# Designing a minibinder against a Flavobacterium HEPN domain protein

The target is a HEPN domain-containing protein from Flavobacterium, possibly one domain of it: MEKFREAIIILFASYEIKYSLEKGRSKDKTEHFVFVQSFLQEFEENLESFAQKYFKDNNFSPEAMAEGKRYMEKIIEKLASKV

The starting design is an 83-residue minibinder: MSELEERILKRILERVKEYINSIKDGEILLYLFRNAKALFEGVKSIVREVLGPDISDDVLFDYIEKVLDKVFDLIEEILEKQQ

A model of the two together, with the target as the first chain:
Amino acid sequence: MEKFREAIIILFASYEIKYSLEKGRSKDKTEHFVFVQSFLQEFEENLESFAQKYFKDNNFSPEAMAEGKRYMEKIIEKLASKV
Amino acid sequence: MSELEERILKRILERVKEYINSIKDGEILLYLFRNAKALFEGVKSIVREVLGPDISDDVLFDYIEKVLDKVFDLIEEILEKQQ
């Protein structure tokens, strides 16, 4: 669980960096909204893809998978609140 | 957040600010801003320094999550002023 949480946080931090570097490139509110929707969708998809592979490769129990998914949901909500 | 947790977070952020402000080389600061793993390891080290080595993983990651938000804001602000 510790290594899984580390990977999720590092991915989160990489997306915070990406947002900081790219958020100023939008020319109007419509362009910014499209960017944010695409940005959040990409983050969620990358987390889900990573998690499914990690759970399978490490033989996570149903309980461990549920704990991991709760953590992912927390981190997804955290990023969404910042953009 | 409890009053105790707020005091702990403030102490951690003081140590982070001391470290960041000691970095005189803008290239090193930019490296940290662009390197999610390096930032994670630095924040984790400071949290463990303040709270001690025996804290649970849940406590460790809870503080890392809170501190990373502030660290990104701090580094971004400093880099913008160097423009």

The site is helical. Target residues Ile9, Ile10, Ala13 and Ile17 form a hydrophobic strip, with Glu2, Arg5 and Glu6 at one end, Ser20 and Leu21 at the other, and Tyr71, Lys74 and Lys78 alongside. The binder meets it with its second and third helices.

Every structure and outcome here is computed, not measured. Each round mutates the template, meaning the best design so far, and is compared with it. Mutated residues are always the binder's, and the partners they touch are the target's.

Round 1. Glutamine goes in place of Asp57, tryptophan in place of Ile64 and valine in place of Glu65. Asp57 lies against Glu2, Ile64 packs against Ile9, and Glu65 touches Ile75, hydrogen-bonds to Tyr71 and pairs with Lys74. The variant is predicted to bind worse, and its placement is uncertain. Crowding by tryptophan or the loss of Glu65's polar bonds could be responsible.

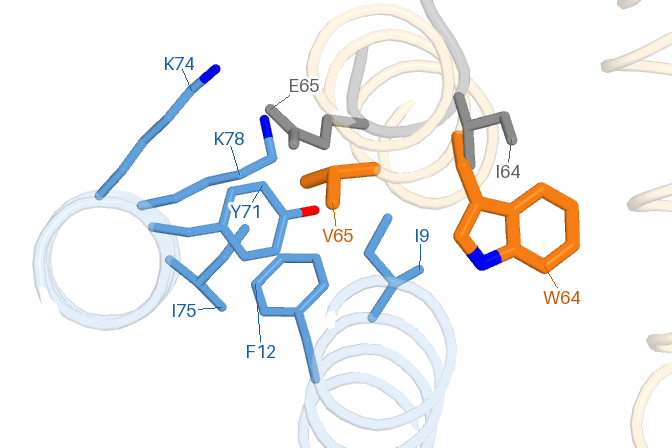
Valine at 65 and tryptophan at 64, overlaid on the template's pose near target Ile9, Tyr71 and Lys74, with old side chains gray, new ones orange and target residues blue. Here and below, any dashes link polar atoms that lie close in one sampled model; some don't hold up in repeat predictions, and the text doesn't count them.

Round 2. Lysine replaces Phe40, proline replaces Asp62 and tyrosine replaces Asp69. Phe40 rests on Glu6, Ile9 and Ile10, Asp62 grazes Lys74, and Asp69 pairs with Lys78 near Glu16. Predicted affinity falls sharply. No reliable pose emerges, and there are several suspects: a charge on the hydrophobic strip, a proline inside a helix and a lost salt bridge.

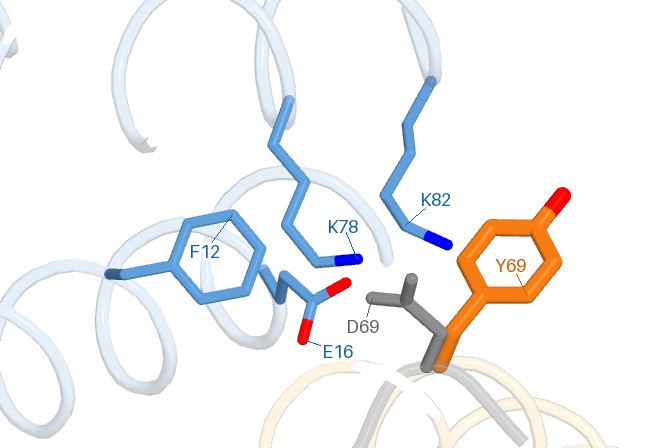
Tyrosine at 69, overlaid on the template's pose near target Glu16, Lys78 and Lys82.

Round 3. The only mutation is histidine in place of Ala36, which sits against Ala13 and Ser14. Predicted binding is greatly reduced, and the binder finds no dependable position. A rigid, polar ring probably suits this largely hydrophobic spot poorly.

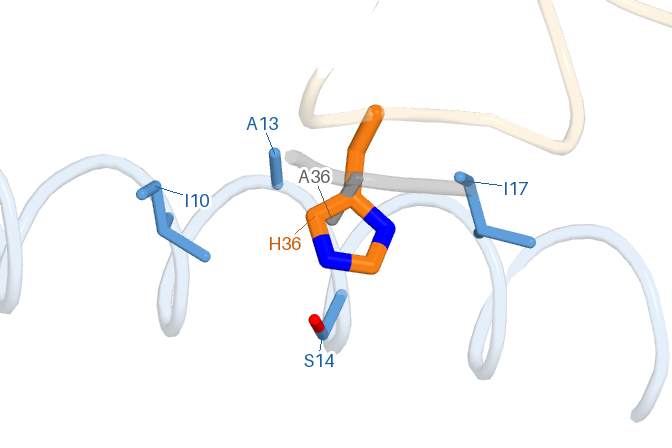
Histidine at 36 with target Ile10, Ala13, Ser14 and Ile17.

Round 4. Asparagine takes the place of Asp58, a salt-bridge partner of Arg5. Predicted binding is essentially unchanged. Asn58 hydrogen-bonds to Arg5, which also gains bridges from Asp62 and Glu65, while Phe72 reaches Ser20 and Lys44 loses Glu6. The charge at 58 looks dispensable, perhaps because neighboring acids cover for it.

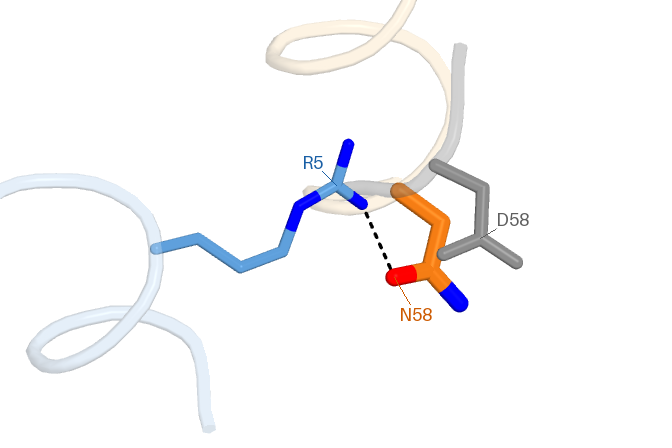
Asparagine at 58 with target Arg5.

Round 5. This round has glutamine in place of Asp58, aspartate in place of Glu65 and tyrosine in place of Asp69. The old residues pair with Arg5, Lys74 and Lys78, respectively. The design is predicted to bind much worse, with no trustworthy pose. Removing or shortening several acids along this basic flank may be too much at once.

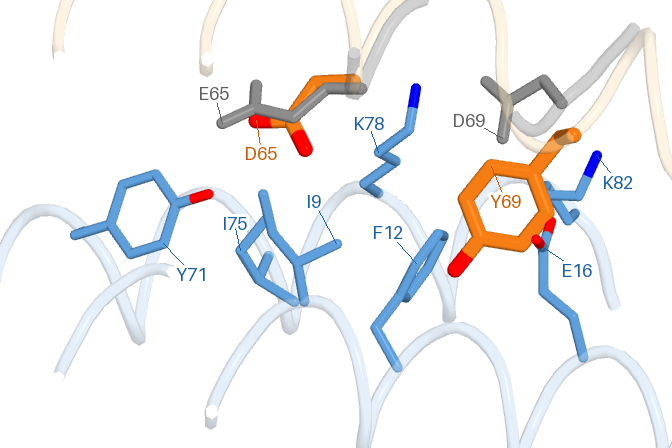
Aspartate at 65 and tyrosine at 69, overlaid on the template's pose near target Tyr71, Lys78 and Lys82.

Round 6. Histidine replaces Lys44, lysine replaces Asp57 and glutamate replaces Asp73. Lys44 pairs with Glu6, Asp57 sits by the like-charged Glu2, and Asp73 has no lasting partner. Predicted affinity stays about level. His44 loses contact, Lys57 bridges to Glu2, and Glu73 brushes Lys82. Among other shifts, Asp62 and Glu65 again reach Arg5. Gains and losses may cancel.

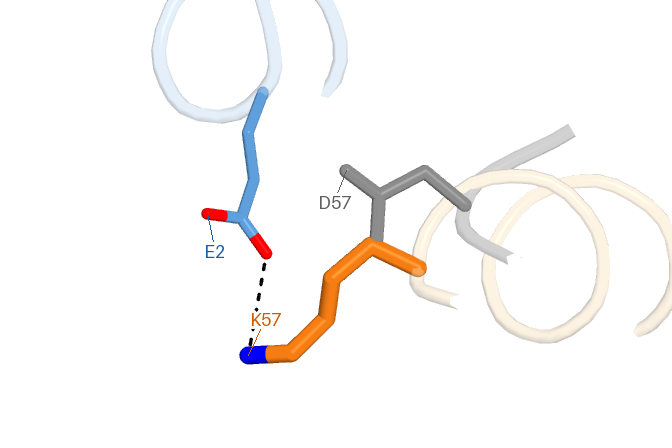
Lysine at 57 with target Glu2.

Round 7. Asparagine goes in place of Ala36, the neighbor of Ala13 and Ser14. Predicted affinity drops steeply, and the pose is uncertain. Together with histidine, this suggests a dislike of polar groups here, since they would give up water with little in return.

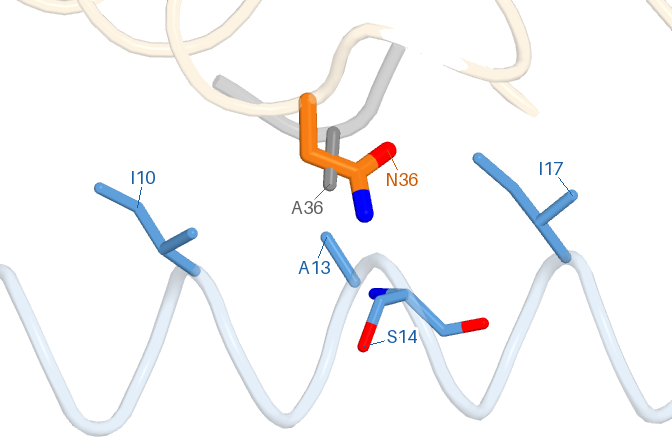
Asparagine at 36 with target Ile10, Ala13, Ser14 and Ile17.

Round 8. Leucine replaces Ala36, glutamate replaces Lys44 and serine replaces Asp58. The originals touch Ala13 and Ser14, Glu6, and Arg5, respectively. Predicted binding is much reduced, and no pose is convincing. Glu44 would put an acid beside Glu6, a plausible cause, but the round cannot separate the mutations.

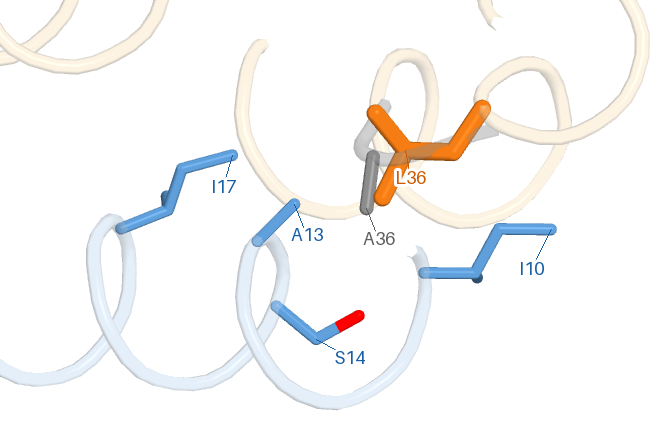
Leucine at 36 with target Ile10, Ala13, Ser14 and Ile17.

Round 9. Leucine takes the place of Phe61, which lies against Glu2, Arg5, Glu6 and Ile9. This variant is predicted to bind far better and becomes the template. Leu61 keeps those partners except Glu6. Asp62 and Glu65 bridge to Arg5 and Phe72 reaches Ser20, but these contacts also appear in round 4 without benefit. The smaller side chain may simply fit better among the charged residues.

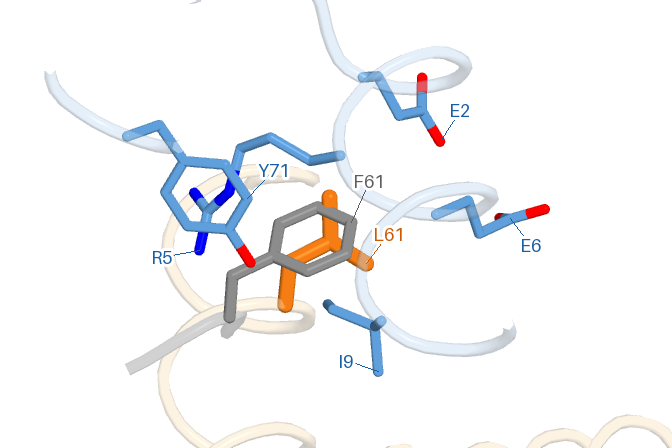
Leucine at 61 with target Glu2, Arg5, Glu6 and Ile9.

Round 10. Valine goes in place of Lys37, which now only skims Ile10. Predicted binding is about the same. Valine's contact is just as faint, so this position seems peripheral.

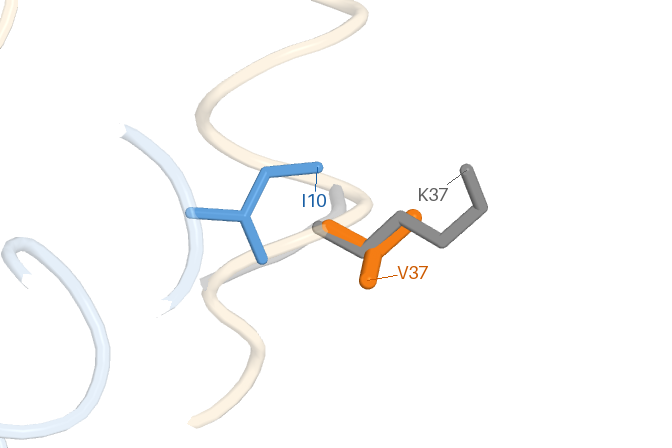
Valine at 37 with target Ile10.

Round 11. Leucine in place of Ala36, still against Ala13 and Ser14, is now tried alone. Predicted affinity rises, and the mutation joins the template. Leu36 extends its reach to Ile10 and Ile17. Leu29 settles onto Ile17, Ser20 and Leu21, while Phe72 leaves Ser20. There is evidently room at 36 for a larger, nonpolar side chain. Round 8's loss probably reflects its other mutations or the Phe61 background.

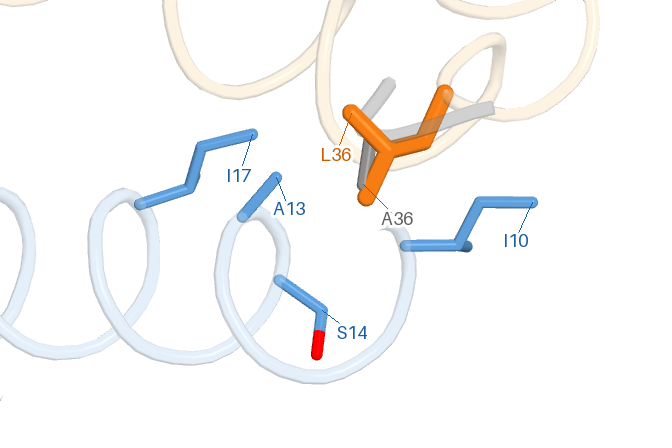
Leucine at 36 with target Ile10, Ala13, Ser14 and Ile17.

Round 12. Proline replaces the loop residue Ser56, lysine replaces Asp57 and valine replaces Ile75. Only Asp57 has a steady partner, Glu2. There is little change in predicted binding. Lys57 bridges to Glu2, Glu65 loses Lys74, and the other new residues stay off the target. Again, the more complementary charge at 57 brings no net gain.

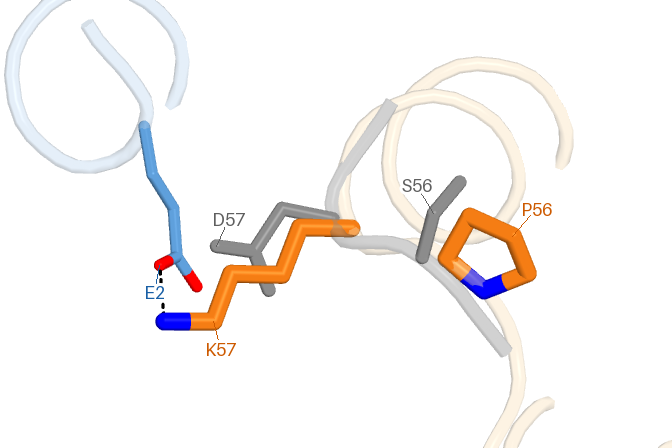
Lysine at 57 and proline at 56, with target Glu2.

Round 13. Tryptophan goes in place of Phe33, histidine in place of Phe40 and arginine in place of Asp57. Phe33 currently touches Ser14 and Ile17, Phe40 covers Glu6, Ile9 and Ile10, and Asp57 adjoins Glu2. The design is predicted to bind much worse and cannot be placed reliably. Extra bulk at 33 or polarity at 40 could each disturb packing on the strip.

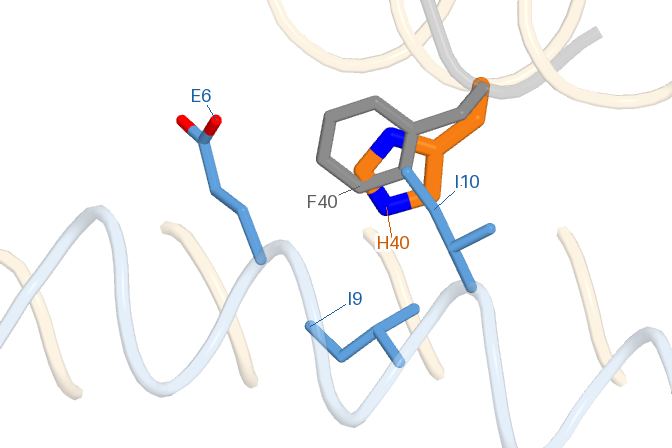
Histidine at 40, overlaid on the template's pose near target Glu6, Ile9 and Ile10.

Round 14. Valine replaces both Phe40 and Phe72, and alanine replaces Asp57. Phe40 meets Glu6, Ile9 and Ile10, Phe72 meets Ala13, Glu16 and Ile17, and Asp57 meets Glu2. Predicted affinity falls a long way. Val40 retains only Ile10, Val72 retains only Glu16, and Ala57 grazes Arg5. Leu29 also slips off Ile17 and Ser20. Losing both rings probably leaves the strip poorly covered, despite some new packing nearby.

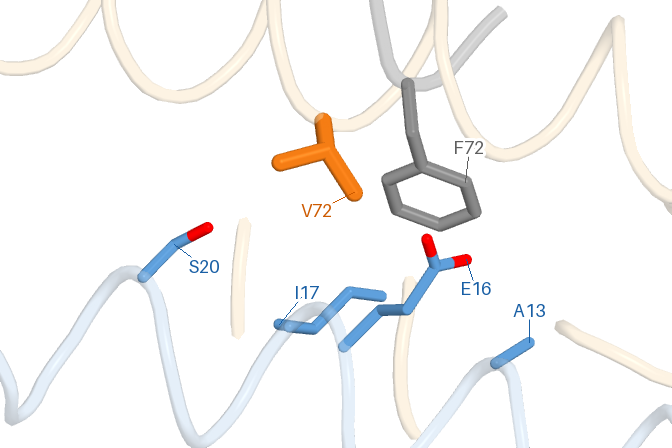
Valine at 72 with target Ala13, Glu16, Ile17 and Ser20.

Round 15. Alanine takes the place of Phe33, serine of Asp58 and valine of Ile75. Phe33 lies on Ser14 and Ile17, Asp58 pairs with Arg5, and Ile75 has no steady contact. Predicted binding is improved, and all three mutations enter the template. Ala33 keeps Ile17, Ser58 just brushes Arg5, and Val75 stays clear. These sparser contacts do not explain the gain. Relief of crowding near Leu36 is possible, but no mutation can be credited alone.

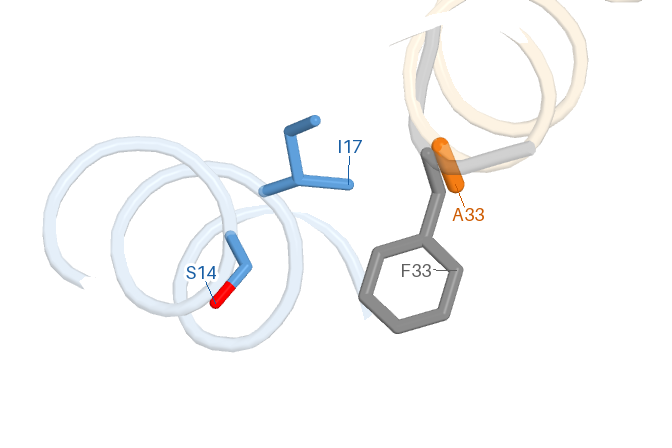
Alanine at 33 with target Ser14 and Ile17.

Round 16. Phenylalanine replaces both Leu39 and Leu68, and lysine replaces Asp57. Leu39 makes no steady target contact, Leu68 grazes Ile9, and Asp57 borders Glu2. The result is predicted to bind far worse. Phe68 presses on Ile9 and Ala13, Phe39 stays off the target, and Lys57 touches Glu2 without a bridge. Leu61 shifts from Ile9 to Glu6. Since Lys57 is tolerated in rounds 6 and 12, the new rings may be distorting the packing.

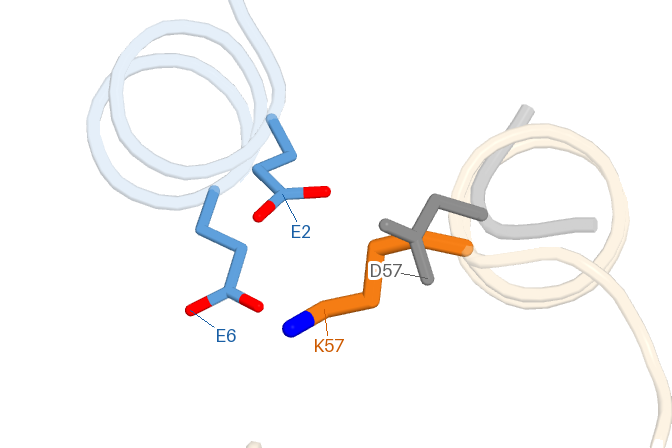
Lysine at 57 with target Glu2 and Glu6.

Round 17. The single mutation is leucine in place of Phe40, which spans Glu6, Ile9 and Ile10. Predicted binding is sharply reduced. Leu40 holds Glu6 and Ile10 but misses Ile9, and the easing of like-charge contacts at Lys44 and Asp57 does not compensate. Being hydrophobic is apparently not enough here, and the broad phenyl ring seems to matter.

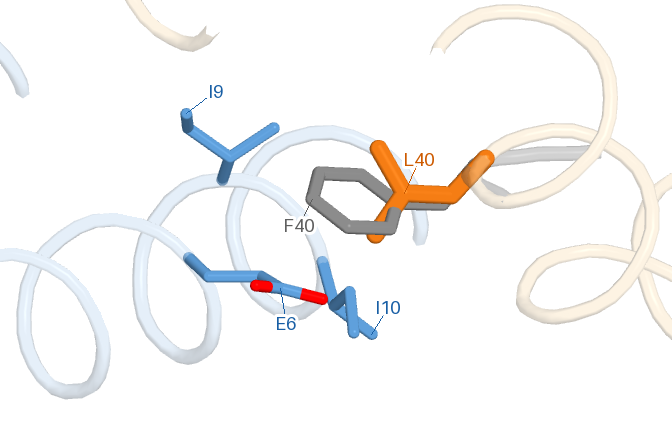
Leucine at 40 with target Glu6, Ile9 and Ile10.

Round 18. Glutamate goes in place of Lys44, lysine in place of Asp57 and isoleucine in place of Val67. Lys44 pairs with Glu6 near Lys3, Asp57 lies against Glu2, and Val67 has no lasting partner. Predicted affinity falls heavily. Glu44 and Ile67 make no steady contact, Lys57 bridges to Glu6, and Asp69 loses a bridge to Lys82. Glu44 also features in round 8's loss, whereas His44 is tolerated in round 6, so repulsion from Glu6 is a reasonable but unproven explanation.

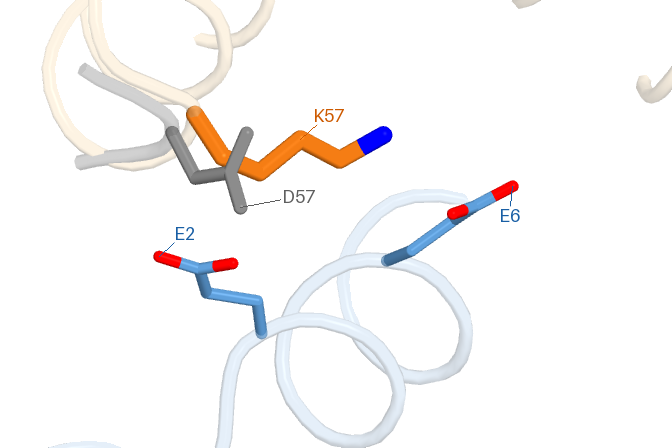
Lysine at 57 with target Glu2 and Glu6.

The best design overall comes from round 15 and carries Ala33, Leu36, Ser58, Leu61 and Val75: MSELEERILKRILERVKEYINSIKDGEILLYLARNLKALFEGVKSIVREVLGPDISDSVLLDYIEKVLDKVFDLVEEILEKQQ

It is predicted to bind far better than the starting design, with a confidently modelled interface.

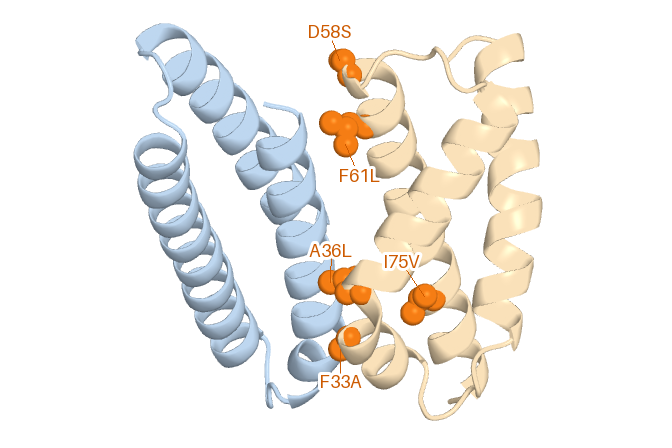
The final complex, with the target pale blue, the binder pale orange and side chains that differ from the start as orange spheres.

The predictions favor well-fitted hydrophobic cover along the target's Ile9, Ile10, Ala13 and Ile17. On the binder, the clearest preferences are phenylalanine at 40 and leucine at 36 and 61. Phe72 and Leu29 cover the far end of the strip, though neither is tested alone, and alanine suffices at 33.

Around that core, the favored design sets binder acids against target bases: Asp62 and Glu65 with Arg5, Asp69 with Lys78 and Lys82, and Glu76 with Lys23. Glu65 also hydrogen-bonds to Tyr71, and Lys44 pairs with Glu6. Positions 37, 57 and 58 appear more forgiving.

The predictions argue against polar residues at 36 and against shrinking Phe40. On the weaker evidence of combined mutations, they also disfavor an acid at 44, loss of the acids at 65 and 69, and added aromatic bulk at 33, 39, 64 or 68.